The starting design is an antibody Fv set against an HTH hxlR-type domain-containing protein from bacteria. VL lies mainly on the target's helices, while VH reaches across to a loop and the neighbouring strands.

Target sequence: MTKKISNSEKLFHCPVEATLSQIGGKYKMIILCHLIHDGTLRYNELQKYIPQATAKMLTQQLKELEHDGIIHRKVYPVVPPKTEYSLTERGKTLTDIIHSMRDWGRKYMAGSFEE

Starting Fv: VH: EVQLVESGGGLVQPGGSLRLSCAASGFTLSSYLMHWVRQAPGKGLEWVAAIYSGDGETYYADSVKGRFTISADTSKNTAYLQMNSLRAEDTAVYYCSRSRNGSRLDVWGQGTLVTVSS VL: DIQMTQSPSSLSASVGDRVTITCRASQDIIAFLAWYQQKPGKAPKLLIYSADYLQSGVPSRFSGSRSGTDFTLTISSLQPEDFATYYCQQYYSYPYTFGQGTKVEIK

Computed backbone of the complex, before any changes:
């Protein structure tokens, strides 16, 4: 079991709950799907891929993924500013989960998605 | 249209030097890795080197470390491979290709032939 | 370095045949594997990435699959334009490495 302690020494009830504490969220798995398949992306590219996300929500979800060590954020001091996001080694290990979600969607939600 | 065009190949003696160029068009280098991949006559593909244009970070195959230097000039949208201390086993067609970091080689140039022979 | 072992080295097949090419990684690479097609005198062309994603513009007769560190490229019904050499390539970590190639020839 991976143990993540907040202000209490409370353990999660099961491994699925523990996993969701790091990847649960409306856009987190969608962000990871793009990073796994498209590689390192800039913030504005993620906005284009996920136009339904408000800038506030996208930024918050990216911060949480970074805090949990799943993605790496790099800021370039150029004009205009450029921020890039990439998978950490830990983030890469989520690929099989992403592929399982994709396979379920392909089987049970055919016709509900684009390429 | 996204294109990569290699140039600078030719005949060179062992121990010599050569500089290859890879001119990119239809995209800017700023968010891409530029790669060199070579193929000796009748042989398979061998990855040689990469550079990330965003921060200048470089990566090399062990077979070329210390002899080859990859670089990029974003103002010219061009990547380079400086090849020094060339050996007969460096004889190959040299391809450039691009990727995002952590992703596949999606666009390839036509290749440029380097022949290292006395 | 991650070694990619590809098999067979060559095969002969007829138009319409189902062709299967395998590639084994020397260590876990998750699904960070691509397949390329190369015709004589031409640059490689990307076919499959992320083990089983079909590149845009590639015919659906090409498919990829993964079981652990074993990866498979399948051509469901071989066409005349598919006679080429095929390479797998890991992009999990540097240095990137290729399999030695599989030449698919007309029987």
């Amino acid at each position: 079991m991976t143990k993540k302690i907040s202000n209490s020494e409370k353990l999660f009830h099961c491994p699925v709950e523990a996993t969701l504490s790091q990847i649960g969220g409306k856009y987190k798995m969608i962000i990871l799907c793009h990073l796994i398949h498209d590689g390192t992306l800039r913030y504005n590219e993620l906005q284009k891929y996920i136009p339904q996300a408000t800038a506030k929500m996208l930024t918050q979800q990216l911060k949480e993924l970074e805090h949990d060590g799943i993605i790496h954020r790099k800021v370039y001091p150029v004009v205009p500013p450029k921020t890039e996001y990439s998978l950490t080694e830990r983030g890469k290990t989520l690929t099989d989960i992403i592929h399982s979600m994709r396979d379920w969607g392909r089987k049970y939600m055919a016709g509900s998605f684009e390429e | 249209e996204v294109q990569l065009v290699e140039s600078g190949g030719g005949l060179v003696q062992p121990g010599g030097s050569l500089r290859l160029s890879c001119a990119a068009s239809g995209f800017t280098l700023s968010s891409y890795l530029m790669h060199w991949v070579r193929q000796a006559p009748g042989k398979g593909l061998e990855w040689v080197a990469a550079i990330y244009s965003g921060d200048g970070e470089t990566y090399y195959a062990d077979s070329v470390k210390g002899r080859f230097t990859i670089s990029a000039d974003t103002s010219k949208n061009t990547a380079y491979l400086q090849m020094n201390s060339l050996r007969a086993e460096d004889t190959a067609v040299y391809y450039c290709s691009r990727s995002r970091n952590g992703s596949r080689l999606d666009v390839w140039g036509q290749g440029t032939l380097v022949t290292v022979s006395s | 370095d991650i070694q990619m072992t590809q098999s067979p080295s060559s095969l002969s097949a007829s138009v319409g045949d189902r062709v299967t090419i395998t590639c084994r990684a020397s260590q876990d690479i998750i699904a960070f594997l691509a397949w390329y097609q190369q015709k004589p005198g031409k640059a490689p062309k990307l076919l499959i990435y992320s083990a089983d994603y079909l590149q845009s513009g590639v015919p659906s007769r090409f498919s990829g699959s993964r079981s652990g560190t074993d990866f498979t490229l399948t051509i469901s019904s071989l066409q005349p334009e598919d006679f080429a050499t095929y390479y797998c390539q890991q992009y999990y970590s540097y240095p990137y490495t290729f399999g030695q190639g599989t030449k698919v020839e007309i029987k």

Every structure and outcome here is computed, and none has been checked by experiment. Numbering is sequential along each chain, not by an antibody scheme, and "the parent" means the best design so far.

The first mutant is VH Ser30→Phe / VL Ser50→Gly / VL Tyr53→Ile. In the parent, VH Ser30 hydrogen-bonds through its backbone to target Lys82, VL Ser50 hydrogen-bonds to target His99, and VL Tyr53 rests against target His37, His99 and Arg102. Carrying these swaps, the modelled complex appears far less stable than the parent. No reliable pose emerges, and the blame can't be assigned to any one swap.

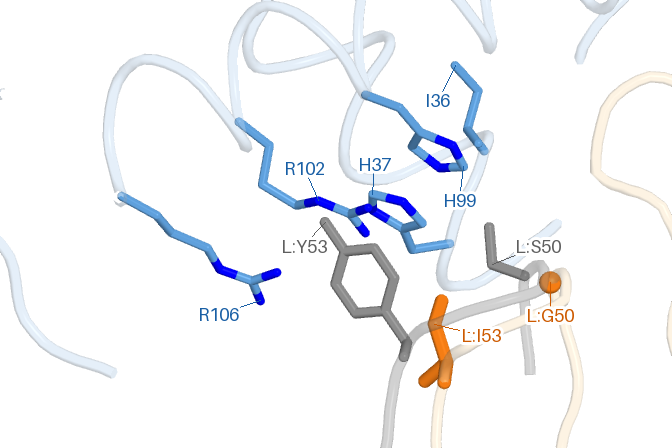
VL Tyr53→Ile / Ser50→Gly near target His37, His99 and Arg102, with old side chains gray, new ones orange and target residues blue. In every panel, a dashed line is a polar contact in that particular model; some don't hold up in repeat predictions, and the text doesn't count them.

VL Tyr53→His changes just the ring lying against target His37, His99 and Arg102. Its predicted binding versus the parent is far weaker. The model can't place this mutant with confidence, but plausibly a smaller, more polar ring covers those side chains too poorly.

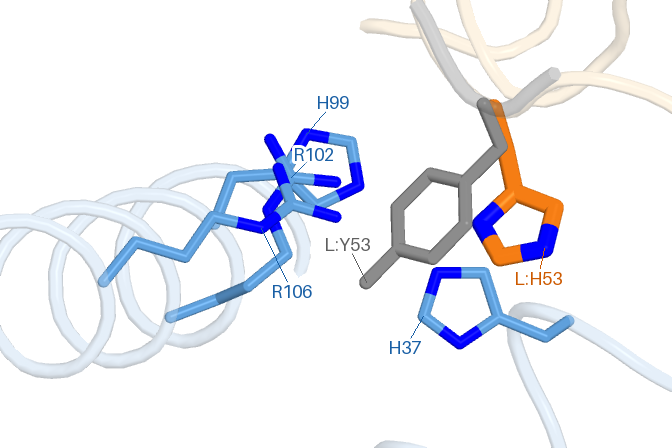
VL Tyr53→His beside target His37, His99 and Arg102.

VL Asp52→Glu lengthens the acid that forms a salt bridge with target Arg102. Against the target, this mutant is predicted to perform far worse than the parent, and its pose is uncertain. Since the charge is unchanged, the likely issue is reach: one extra methylene may put the carboxylate out of position.

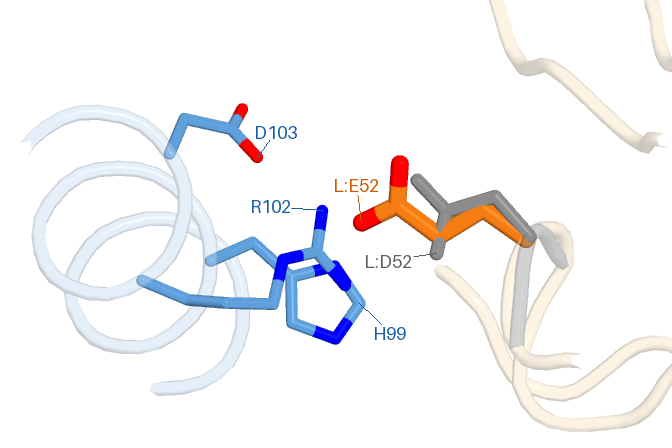
VL Asp52→Glu laid onto the parent's pose, near target His99, Arg102 and Asp103.

VH Gly54→Ile adds a side chain in CDR-H2, where glycine only grazes target Tyr76 and Lys82. With it, the modelled complex appears more stable, and this mutant becomes the parent. The isoleucine packs against target Tyr76, probably burying exposed aromatic surface. That seems to outweigh losing the backbone bond from VH Ser30 to target Lys82 and the packing of VH Arg100 on target Asp38.

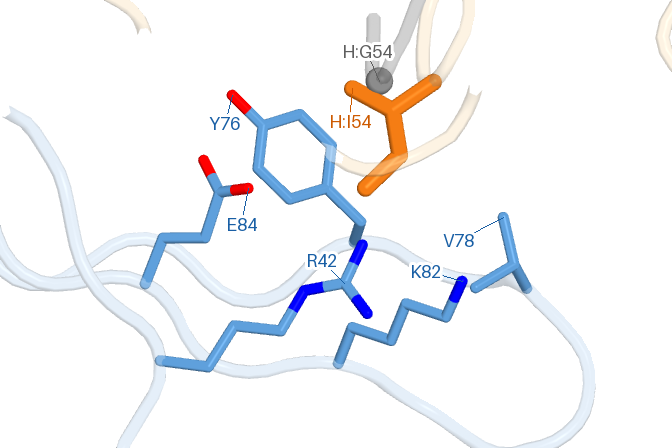
VH Gly54→Ile among target Tyr76, Val78 and Lys82.

Next is VH Met34→Ser / VH Tyr52→Asp / VL Ser93→Asn. Of the old residues, only VH Tyr52 has a steady contact, a hydrogen bond to target Glu84. Compared with the parent, predicted binding is weaker. VH Asp52 bonds to target Tyr76 instead, VH Ser34 stays out of contact, and VL Asn93 brushes target Glu89 and Lys92. Replacing a glutamate's partner with another acid is a reasonable suspect, though it isn't tested alone.

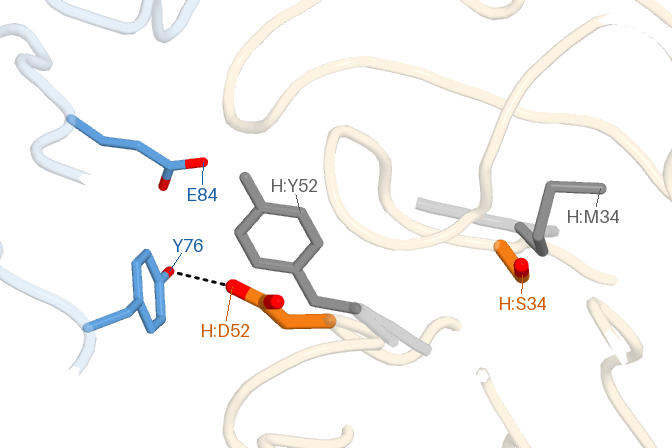
VH Tyr52→Asp / Met34→Ser, shown with target Tyr76 and Glu84.

VH Ser30→Trp / VH Arg104→His / VL Tyr53→Thr alters three contacting residues. VH Ser30 now hydrogen-bonds to target Arg42 and Lys82, VH Arg104 bonds to the backbone of target His37, and VL Tyr53 packs on target His37 and Arg102. The mutant is predicted to perform worse than the parent. The tryptophan leans on target Lys82, but the histidine and threonine hardly reach their old partners. Those shared losses around target His37 may account for the drop.

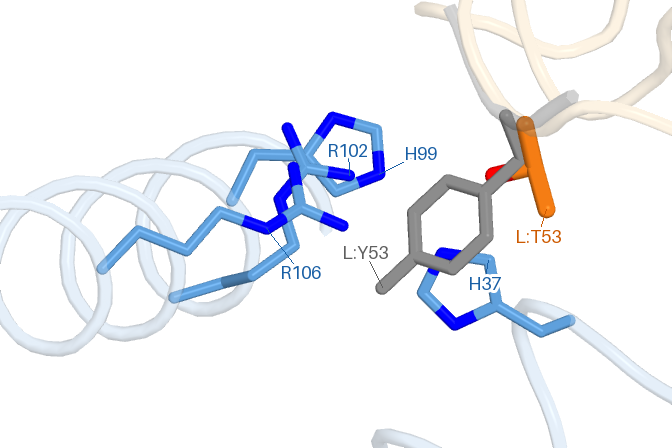
VL Tyr53→Thr with target His37, His99 and Arg102.

VL Ser50→Leu replaces the hydroxyl that hydrogen-bonds to target His99. Carrying this swap, the computed complex appears more stable, so it becomes the parent. Leucine nestles against target Ile36 and His99, suggesting that a moderate amount of hydrophobic packing is worth more here than the hydrogen bond.

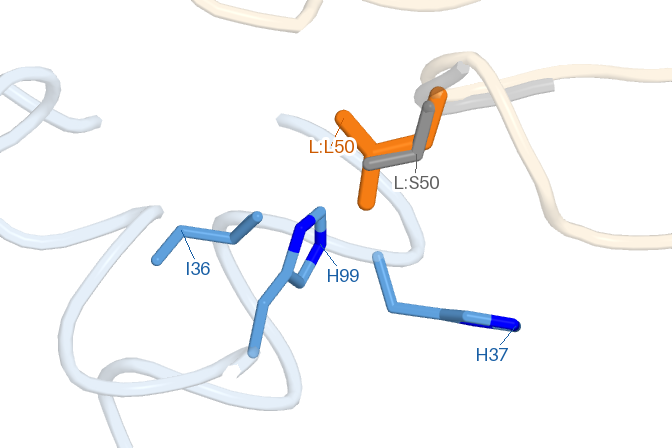
VL Ser50→Leu next to target Ile36, His37 and His99.

VH Ser103→His enlarges a CDR-H3 residue that just skims target Asp38 and Gly39. Versus the parent, the prediction is weaker binding. The histidine hydrogen-bonds to the backbone of target Ile36, His37 and Gly39 and packs along that stretch, but VH Asn101 loses its backbone-to-backbone bond with target Thr40. The added contacts may come at the price of shifting the loop.

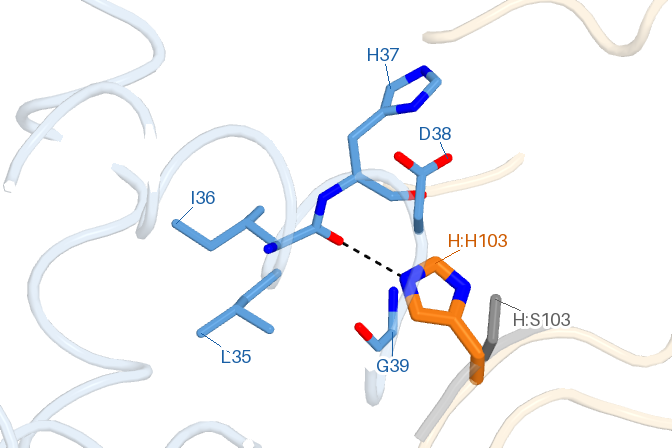
VH Ser103→His along target Ile36, His37, Asp38 and Gly39.

VH Arg100→Pro changes the residue that forms a salt bridge with target Glu45. This mutant does worse than the parent in the prediction. Proline makes only a glancing contact with target Asp38. The missing charge pair is the likely cost, and proline may also constrain CDR-H3.

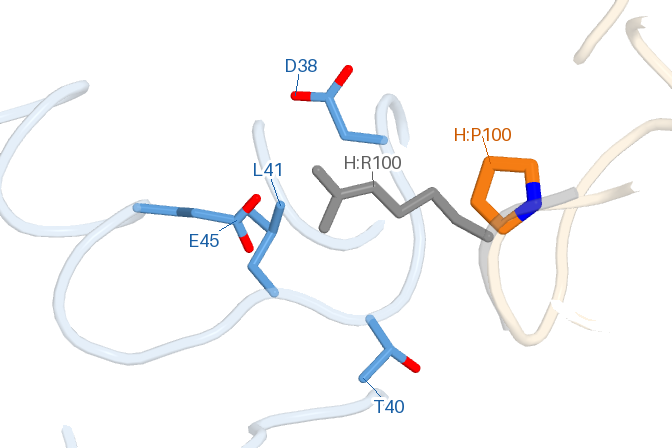
VH Arg100→Pro near target Asp38, Thr40 and Glu45.

VH Ser31→Ile replaces a hydrogen-bond partner of target Arg42. The modelled complex appears about as stable as the parent, which stays in place. Isoleucine packs against the same arginine, apparently an even trade.

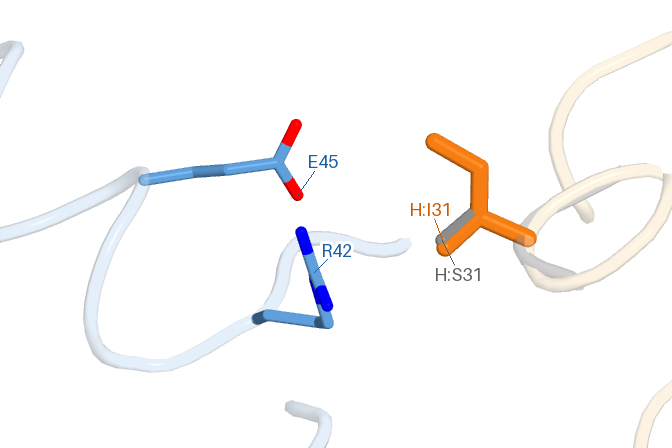
VH Ser31→Ile with target Arg42 and Glu45.

VL Leu50→Tyr puts a ring where leucine sits against target Ile36 and His99. Relative to the parent, predicted binding is far weaker. With no trustworthy pose the cause is uncertain, but a space that suits leucine better than serine may be too tight for tyrosine.

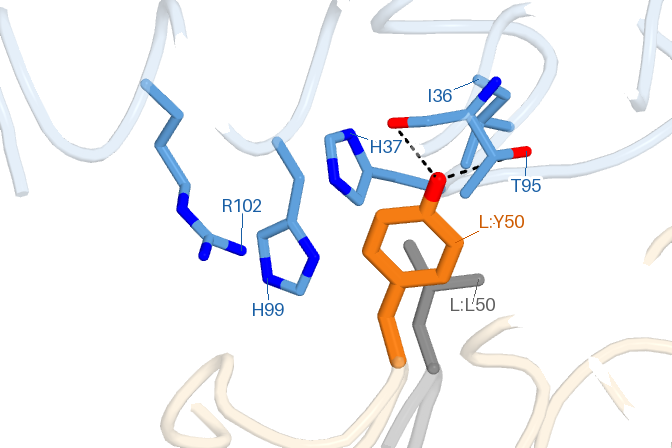
VL Leu50→Tyr among target Ile36, His37, Thr95 and His99.

VL Tyr53→Lys puts a flexible cation in place of the ring on target His37, His99 and Arg102. The mutant is predicted to perform far worse than the parent. Lysine keeps only the His37 contact and brings its charge close to target Arg106. VL Tyr49 also loses its hold on target His37, although VL Leu50 now touches it. Lost ring packing and charge repulsion probably both contribute.

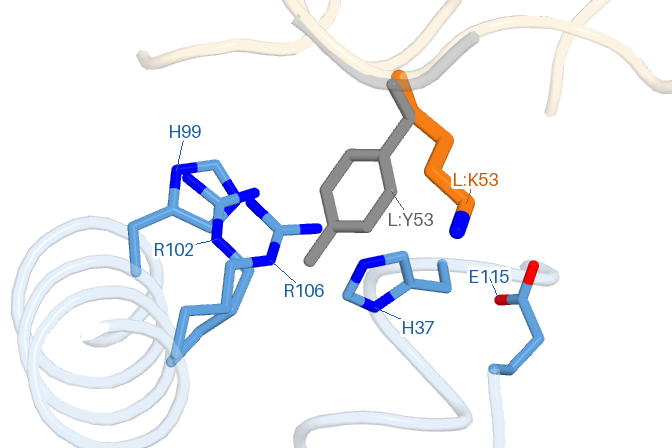
VL Tyr53→Lys beside target His37, His99, Arg102 and Arg106.

VH Asn101→Leu changes a residue that hydrogen-bonds to target Thr40 through its backbone. With this swap, the computed complex appears about as stable as the parent, and it isn't kept. The same bonds persist, which probably explains the tolerance, since they don't use the asparagine side chain.

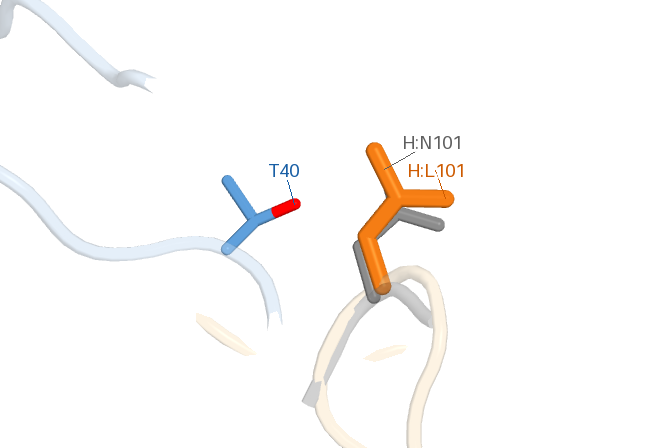
VH Asn101→Leu opposite target Thr40.

VH Ser30→Thr adds a methyl to a serine that, in this parent, hydrogen-bonds to target Arg42. Predicted binding versus the parent is roughly equivalent, so serine stays. Threonine bonds to target Lys82 instead, and either partner seems to serve.

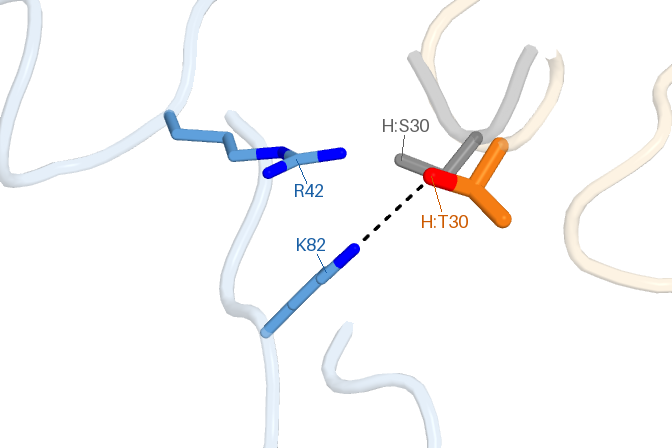
VH Ser30→Thr with target Arg42 and Lys82.

VL Phe32→Trp enlarges the CDR-L1 ring that lies on target Lys92. It is predicted to perform on par with the parent and isn't carried forward. Tryptophan also reaches target Ile36, Leu87 and Thr95, and the contacts don't explain why that wider footprint brings no gain.

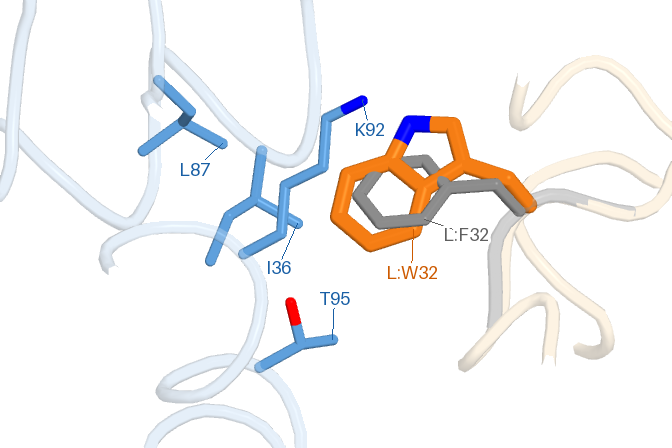
VL Phe32→Trp among target Ile36, Leu87, Lys92 and Thr95.

VH Ser30→Arg puts a long, charged side chain in place of the hydroxyl bonded to target Arg42. The modelled complex appears about as stable as the parent, which is retained. Arginine packs on target Lys82 while bringing like charges together, and the effects may roughly cancel.

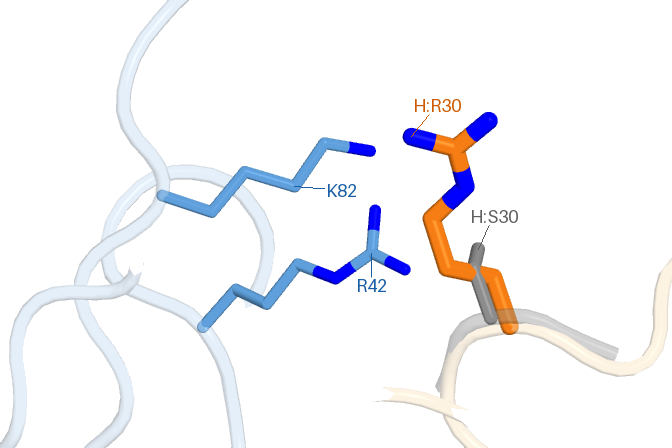
VH Ser30→Arg near target Arg42 and Lys82.

VH Asn101→Glu / VL Tyr49→Phe / VL Tyr53→Trp involves both chains. VH Asn101 makes its backbone bonds to target Thr40, VL Tyr49 packs on and hydrogen-bonds to target His37, and VL Tyr53 covers target His37, His99 and Arg102. Versus the parent, predicted binding is stronger, and all three swaps are kept.

VH Glu101 preserves the backbone pairing and makes a side-chain bond to target Thr40, despite sitting near the like charge of target Glu84. VL Phe49 keeps the packing without the hydrogen bond, and VL Trp53 covers the same three residues as tyrosine. Elsewhere, VH Arg100 gains packing on target Leu41, while VL Ile30 loses target Thr95 and VL Leu50 loses target His99. A broader ring at VL 53 would fit the earlier results, but no swap here can be credited individually.

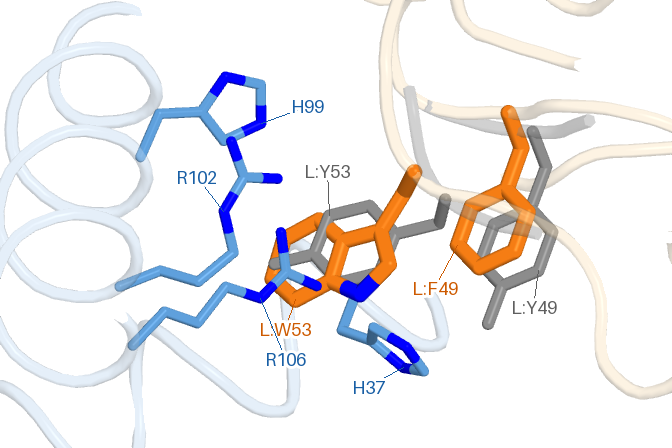
VL Tyr53→Trp / Tyr49→Phe with target His37, His99 and Arg102.

That mutant is the best design overall, with a confidently modelled interface and far better predicted binding than the start. It carries VH Gly54→Ile / Asn101→Glu and VL Tyr49→Phe / Ser50→Leu / Tyr53→Trp.

Final Fv: VH: EVQLVESGGGLVQPGGSLRLSCAASGFTLSSYLMHWVRQAPGKGLEWVAAIYSIDGETYYADSVKGRFTISADTSKNTAYLQMNSLRAEDTAVYYCSRSREGSRLDVWGQGTLVTVSS VL: DIQMTQSPSSLSASVGDRVTITCRASQDIIAFLAWYQQKPGKAPKLLIFLADWLQSGVPSRFSGSRSGTDFTLTISSLQPEDFATYYCQQYYSYPYTFGQGTKVEIK

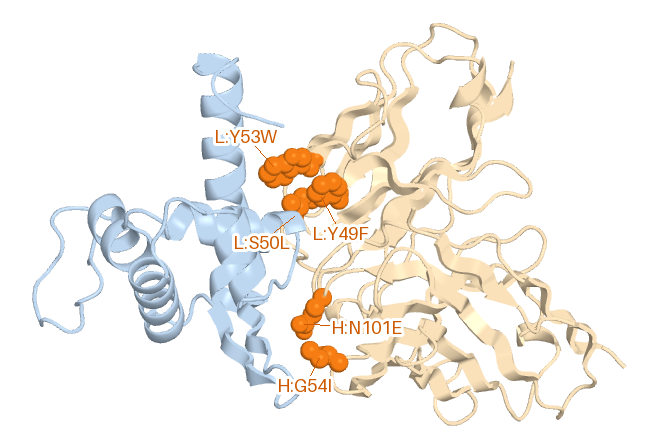
The whole final complex, with the target pale blue, the Fv pale orange and side chains that differ from the start as orange spheres.

On the helical side of this target, the predictions favor a large aromatic at VL 53 over target His37, His99 and Arg102, a mid-sized aliphatic at VL 50 against target Ile36, and aspartate at VL 52 paired with target Arg102. This patch looks the least forgiving, so avoid histidine or lysine at VL 53, tyrosine at VL 50 and glutamate at VL 52. Nearby, the best model has VL Phe49 on target His37 and VL Ile30, Phe32 and Tyr92 around target Lys92. It also keeps the untested salt bridge from VL Arg66 to target Asp96.

On the loop and strands, the predictions favor a hydrophobic side chain at VH 54 against target Tyr76, arginine at VH 100 facing target Glu45, and a small residue at VH 103 that leaves the backbone pairing of VH 101 with target Thr40 intact. VH Tyr52 on target Glu84 and VH Arg104 on the backbone of target His37 look worth keeping, though both are changed only in combination, and VH Asp55 pairs with target Lys74. VH 30, VH 31, VH 101 and VL 32 tolerate the single swaps tried, with no clear predicted gain.